Designing a minibinder against Csx16

An exposed strand edge needs backbone hydrogen-bond partners, while the hydrophobic and charged side chains around it need quite different company. This site on the bacterial CRISPR-associated protein Csx16 posed both problems for a 63-residue minibinder. All structures and outcomes here were computed, not measured.

Target sequence: MTVWLVSRHPGAGEWVRRQGIRVDRQVEELDPAQVAAGDVVLGTLPLHLAAAVCERGARFWALSLDVPREWRGRELSAGDMDRLGARLEEFRVERRPGTRPEPAAAGEEEGR

Starting binder: MRTIIAEIIYNEEDGEITFRVRITDDDDGEVTERNVYFTASDFPPGFTDDDVFEAASYEINFI

Computed backbone of the complex, before any changes:
Amino acid sequence: MTVWLVSRHPGAGEWVRRQGIRVDRQVEELDPAQVAAGDVVLGTLPLHLAAAVCERGARFWALSLDVPREWRGRELSAGDMDRLGARLEEFRVERRPGTRPEPAAAGEEEGR
Amino acid sequence: MRTIIAEIIYNEEDGEITFRVRITDDDDGEVTERNVYFTASDFPPGFTDDDVFEAASYEINFI
Repeated sequence: MTVWLVSRHPGAGEWVRRQGIRVDRQVEELDPAQVAAGDVVLGTLPLHLAAAVCERGARFWALSLDVPREWRGRELSAGDMDRLGARLEEFRVERRPGTRPEPAAAGEEEGR
Repeated sequence: MRTIIAEIIYNEEDGEITFRVRITDDDDGEVTERNVYFTASDFPPGFTDDDVFEAASYEINFI
């Protein structure tokens, strides 16, 4: 089991450890192909990557905080993250297949 | 924990695409819905559900 932290905040690793949570790897961007079933992914992911990690049998915990406009671009310490209301919340993200017309049009396109 | 169900709805008549996200709070059952809208012309021919999902995913943030 690997615990991934996905964050661009340099203080995020320390903040997570202060919550009593192990962090094995910290990355700014996650490749879902590297995630194994039973892994835990913490931090910030776009929805499609969150769905991908959940589909692989990993758990996803979103790290949320409210960054005021005057703080944007600043490096945040773990203490700063606490003051900004940093928290972890588990999401289960599922995607449903889309419904679209049968691909008979694709076969017709090949029928030169 | 909150559960997010994402689905894509294709309107065959005009090529409209709705990316729908329903977020359920597992503790109290409250449901929030968000939609992102596209048209088929927003994508190259032969696009897949993955293309729509990825495009929409950058417009929806976790709160």

Initially, the binder's first strand paired with the target's Glu90 to Arg96 stretch, and its helix lay against target Leu47 and His48. Each round tested binder substitutions against the incumbent, the best design so far.

1. Val52 to Ile with Glu54 to Leu: probably a wash for predicted binding. Position 52 made no lasting target contact either way. Leu54 rested on target Pro46 where glutamate had met His48, and binder Ser57 lost its hydrogen bond to that histidine's backbone. The starting design stayed.

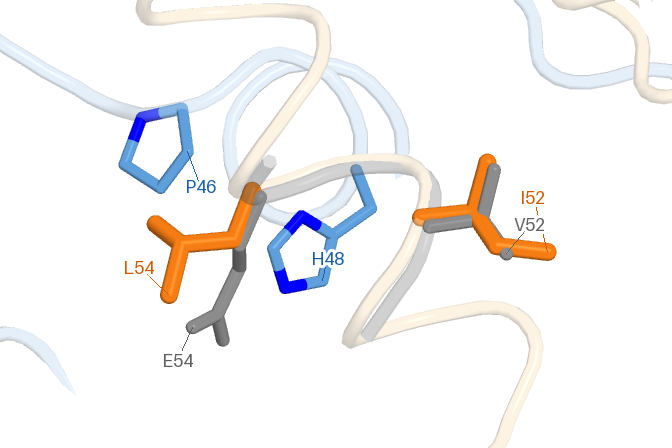
Glu54 to Leu and Val52 to Ile near target Pro46 and His48, with the old binder overlaid on the new pose (old side chains gray, new orange, target blue). Here and below, any dashes link polar atoms that lie close in one sampled model; the text counts only contacts that most of the models share.

2. With Ile4 to Met, Ile5 to Met and Phe62 to Trp introduced, binding was predicted to stay about the same. Met4 kept the strand pairing but lost target Leu47, while Met5 added target Arg95. Bulkier Trp62 left the hydrophobic patch around target Phe91 and Val93. Gains elsewhere may have compensated, but nothing was kept.

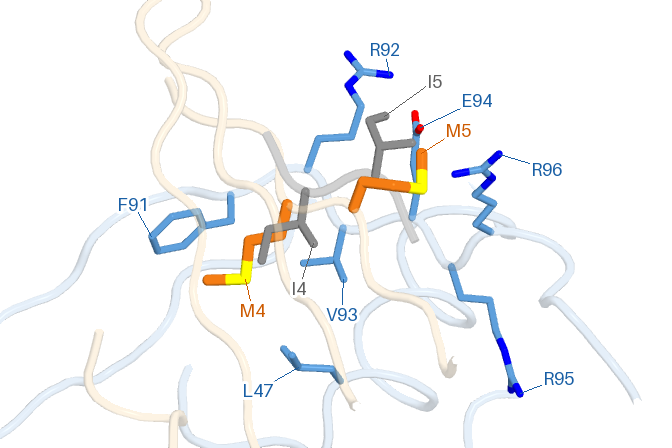
Ile4 to Met and Ile5 to Met beside target Leu47 and Phe91 through Arg96.

3. Arg2 to Met, Thr3 to Asp, Tyr10 to Phe and Phe53 to Arg came next. Predicted outcome: a large loss of affinity. The variant could not be placed reliably. Removing Arg2's salt bridge to target Glu89 or Phe53's packing against target Leu47 could have contributed.

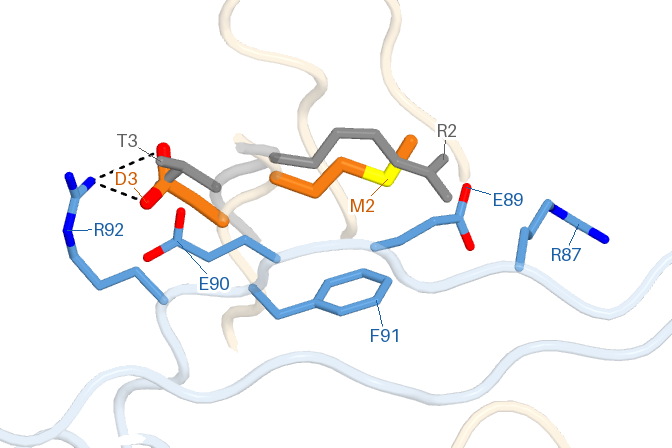
Arg2 to Met and Thr3 to Asp near target Glu89, Phe91 and Arg92.

4. Once given Met1 to Asp, Ile8 to Asn, Phe53 to Asp and Glu54 to Gln, the binder was expected to bind far more loosely. No trustworthy pose emerged. Two hydrophobic packing residues had become acids, which are costly to bury, but no single substitution could be blamed.

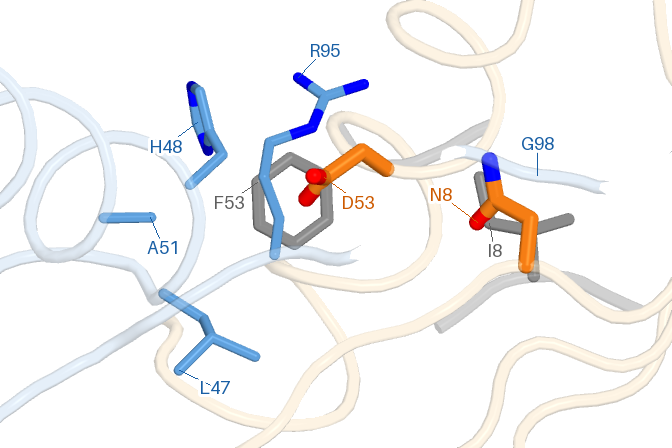
Phe53 to Asp and Ile8 to Asn, overlaid on the earlier pose, near target Leu47, His48, Arg95 and Gly98.

5. Asp49 to Thr with Ser57 to Ile: a probable draw in modelled binding. Thr49 hydrogen-bonded to target Arg95. Ile57, lacking a hydroxyl, traded the bond to target His48's backbone for packing along Thr44 to Pro46, and the pose shifted. The incumbent remained.

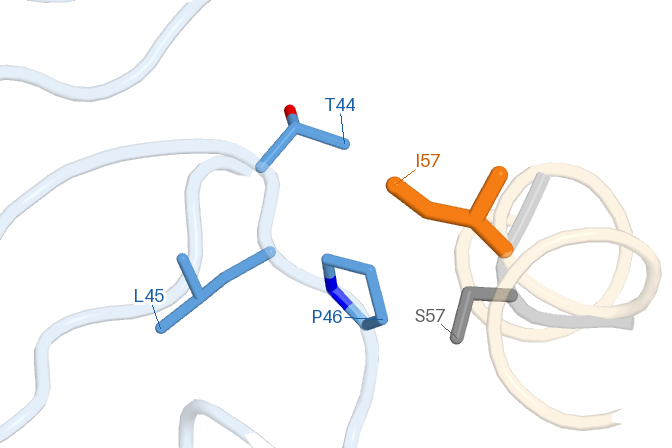
Ser57 to Ile beside target Thr44, Leu45 and Pro46, with the old binder overlaid on the new pose.

6. When Thr24 to Ile, Gly46 to Asp and Glu54 to Leu went in, computed binding hardly moved, and none was retained. Positions 24 and 46 stayed off the interface. Leu54 leaned on target His48 as glutamate had, suggesting that this contact needed no charge.

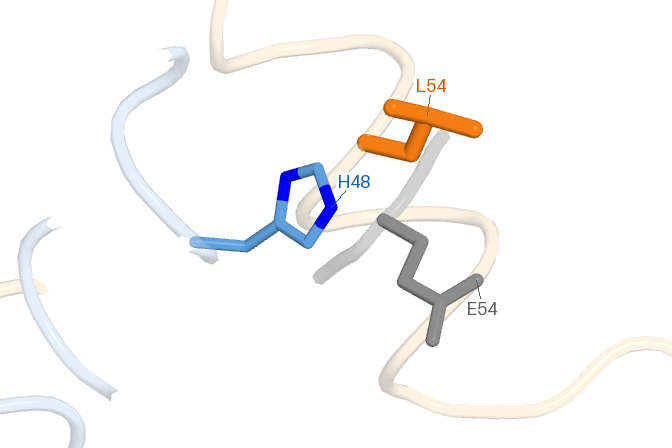
Glu54 to Leu beside target His48.

7. For Met1 to Arg, Tyr10 to Gln and Asp50 to Leu, the prediction was a loss of affinity. Arg1 kept its packing but brought positive charge near target Arg59 and Arg92. Leu50 gave up the salt bridge to target Arg95, and Gln10 only grazed target Arg100, where tyrosine had packed. All three plausibly suited this basic surface less well.

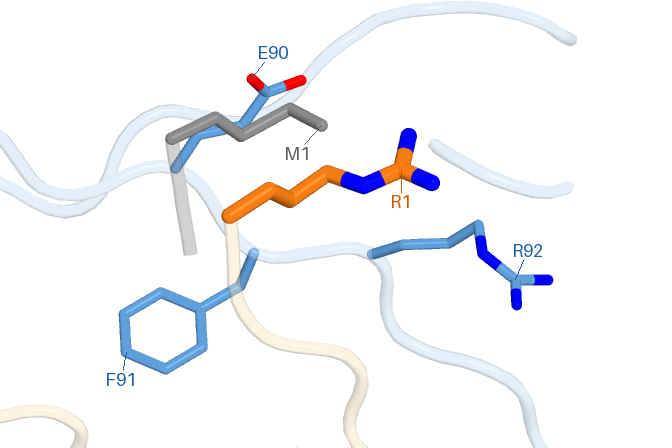
Met1 to Arg beside target Glu90, Phe91 and Arg92.

8. Carrying Met1 to Leu and Phe47 to Arg, the binder was predicted to hold on more loosely. Leu1 lost methionine's contact with target Arg92. Binder position 47, previously uninvolved, now put a positive charge near target Arg100, so repulsion was again a possible cause.

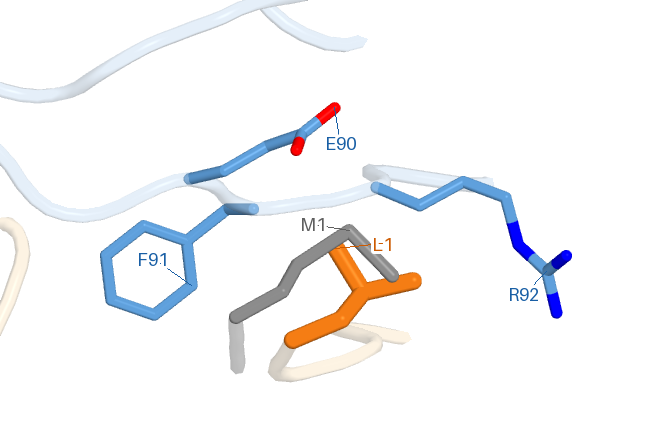
Met1 to Leu beside target Glu90, Phe91 and Arg92.

9. Ile5 to Thr with Asp49 to Glu: likely a wash for computed affinity. The longer acid formed a salt bridge with target Arg95, which aspartate had only brushed, but Thr5 lost isoleucine's packing against target Glu94. These may have offset each other, and neither was carried forward.

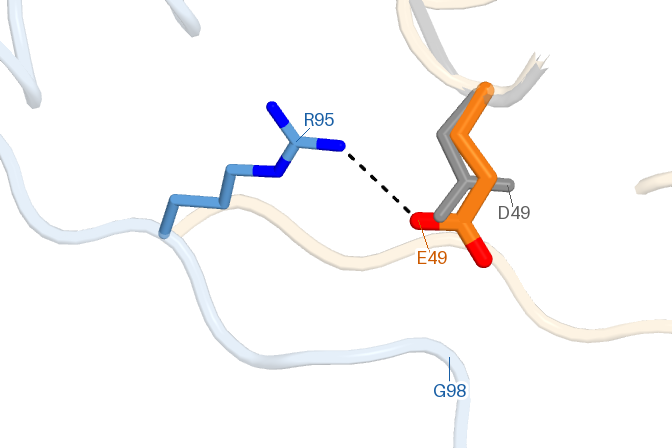
Asp49 to Glu near target Arg95 and Gly98, with the old binder overlaid on the new pose.

10. With Thr3 to Val, Ile4 to Val, Phe47 to Tyr and Phe53 to Arg introduced, binding was expected to weaken. Both Val4 and Arg53 lost contact with target Leu47. Arg53 also sat close to target Arg95, whose salt bridge with binder Asp50 disappeared. Lost packing and like charges probably mattered more than the peripheral Val3 and Tyr47.

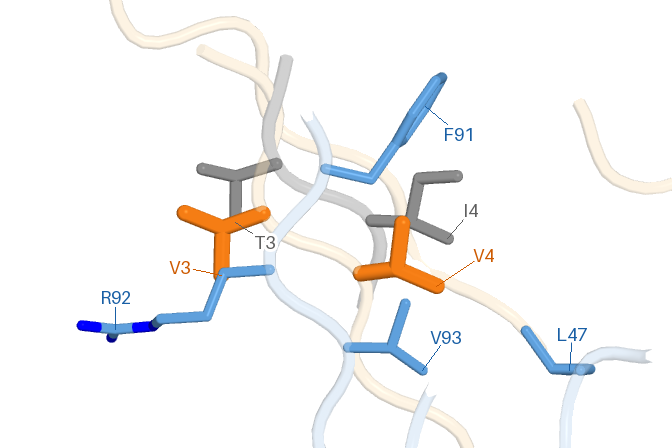
Ile4 to Val and Thr3 to Val near target Leu47 and Phe91 through Val93.

11. Tyr10 to Asp was paired with Phe53 to Asp. Predicted outcome: essentially unchanged affinity, so the incumbent stayed. Asp10 only skimmed target Arg100, but Asp53 replaced aromatic packing with closer polar ties: hydrogen bonds to the backbone of target Leu47 and His48, and a salt bridge to Arg95. This acid alone therefore seemed unlikely to explain round 4.

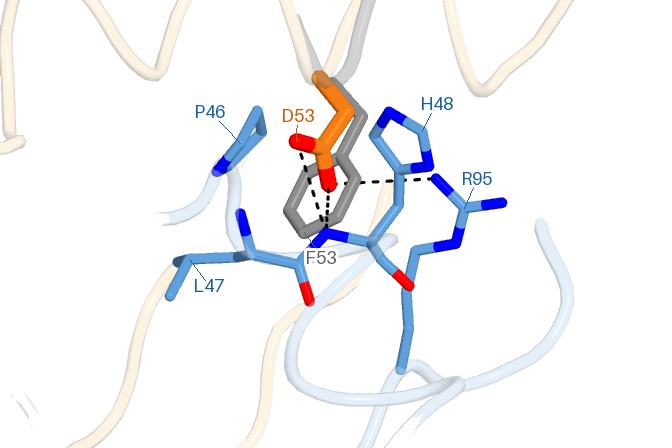
Phe53 to Asp near target Leu47, His48 and Arg95, with the old binder overlaid on the new pose.

12. Once Arg2 to Lys, Ile4 to Glu and Glu54 to Asn were in place, the modelled binder bound far more loosely. Its position was too uncertain to read contacts from. Ile4 had nestled among target Leu47, Phe91 and Val93, so a carboxylate there was the natural suspect, though it was never tested alone.

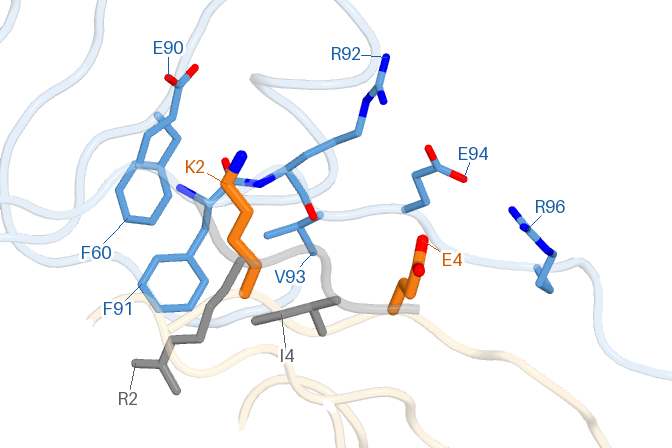
Ile4 to Glu and Arg2 to Lys, overlaid on the earlier pose, near target Glu90 through Glu94.

13. Ile8 to Ala with Glu12 to Phe: a probable improvement in predicted binding, and a new incumbent. Ala8 made a backbone hydrogen bond to target Thr99, which isoleucine had scarcely reached. Perhaps the smaller side chain let the strand approach the target's loop. Neither residue at position 12 made steady contact, but the two effects were not separated.

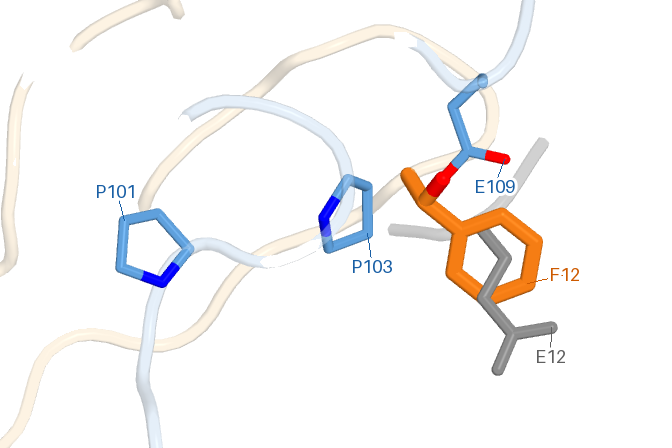
Glu12 to Phe with target Pro101, Pro103 and Glu109.

14. When Ile5 to Val, Phe12 to Asp, Asp49 to Glu and Asn61 to Gly were added, binding was predicted to improve, and all four were kept. Asp12 gained a salt bridge to target Arg100. Glu49 preserved the bridge to target Arg95 that Asp49 had by then formed, and also hydrogen-bonded to target Gly98's backbone. Val5 still lay against target Arg96. Gly61 made no contact, but its flexibility may have helped binder Phe62 form a backbone hydrogen bond with target Leu45.

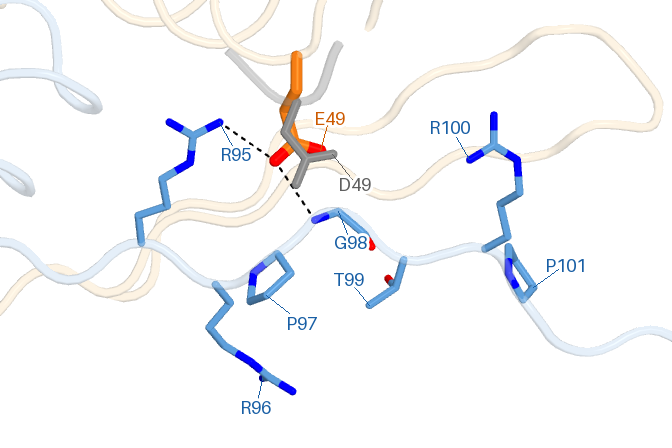
Asp49 to Glu beside target Arg95 through Pro101.

15. For Glu7 to Arg, Tyr10 to Thr, Arg20 to Glu and Ser57 to Arg, the prediction was a large loss of affinity. Arg7 faced the like charge of target Arg96, and positions 7 and 10 both lost hydrogen bonds to target Thr99. Arg57 lost serine's bond to target Leu47's backbone, while position 20 remained outside the interface. Repulsion and missing bonds probably compounded.

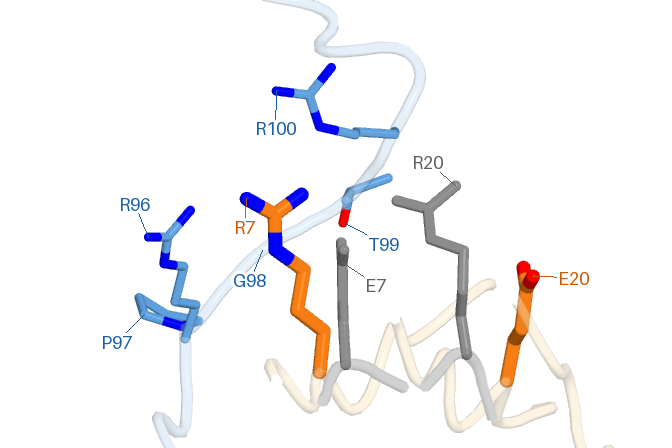
Glu7 to Arg and Arg20 to Glu with target Arg96 through Arg100.

16. After Asp12 to Glu and Ser57 to Val, the binder was expected to bind much more loosely. Glu12 kept the charge yet lost the salt bridge to target Arg100, suggesting that length mattered. Val57 still touched target Pro46 but had no hydroxyl for target Leu47's backbone, and binder Phe62 lost its bond to target Leu45. Either substitution could have been responsible.

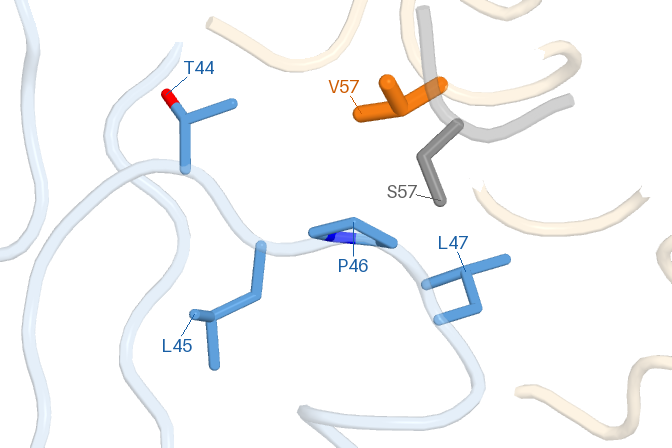
Ser57 to Val beside target Thr44 through Leu47.

17. Glu7 to Gln, Ala40 to Tyr and Ile60 to Leu: a probable gain in computed affinity, and all were adopted. Gln7 stayed against target Arg96 and exchanged a hydrogen bond to Thr99 for one to Pro97's backbone, presumably because an amide can donate to a carbonyl. Binder Ile9 gained packing on target Thr99. Tyr40 and Leu60 only grazed target Arg100 and Leu47, respectively, leaving their contributions unclear.

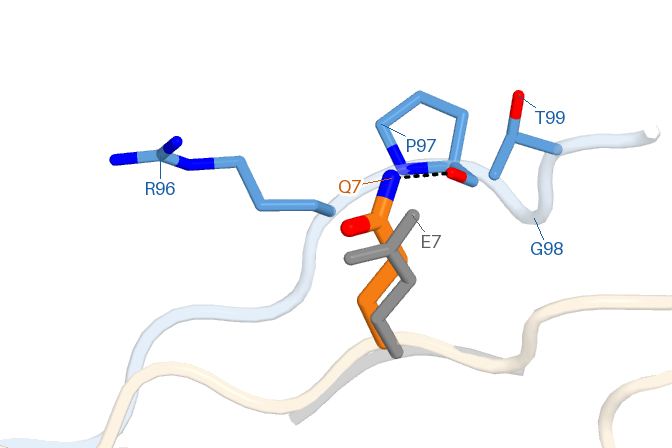
Glu7 to Gln beside target Arg96 through Thr99.

The round 17 design was the best overall, predicted to bind far better than the start. It accumulated the changes from rounds 13, 14 and 17, ending with Val5, Gln7, Ala8, Asp12, Tyr40, Glu49, Leu60 and Gly61.

Final binder: MRTIVAQAIYNDEDGEITFRVRITDDDDGEVTERNVYFTYSDFPPGFTEDDVFEAASYELGFI

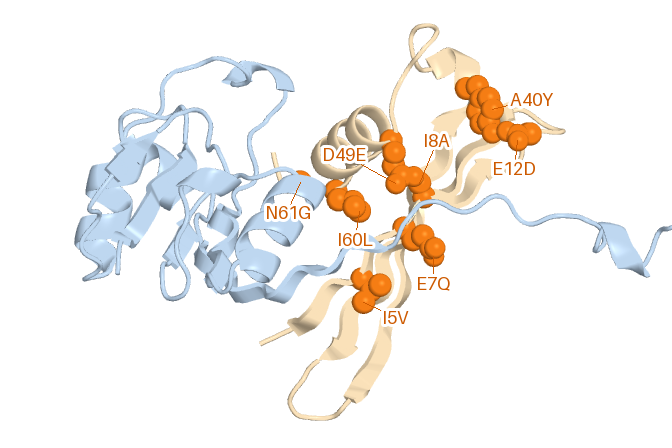
The final complex, with the target pale blue, the binder pale orange and side chains that differ from the start as orange spheres.

The predictions favored a binder strand paired through positions 2, 4 and 6 with target Arg92, Glu94 and Arg96, and extended through small Ala8 and aromatic Tyr10 to target Thr99. Along it, the best design had Arg2 for target Glu89, a hydrophobic residue at 4 for target Phe91 and Val93, and an amide at 7 for target Pro97.

They also favored acids facing the target's arginines: binder Asp12 for Arg100, and Glu49 and Asp50 for Arg95. Binder Phe19, Phe53 and Phe62 covered target Leu47, although aspartate was tolerated at 53. Binder Ser57 supplied a hydroxyl to the target backbone, while isoleucine was tolerated there in an earlier, shifted pose.

The substitutions to avoid, each seen only in combination, were arginine at binder positions 1, 7, 47, 53 or 57, an acid at 4, and the seemingly mild pairing of Glu12 with Val57.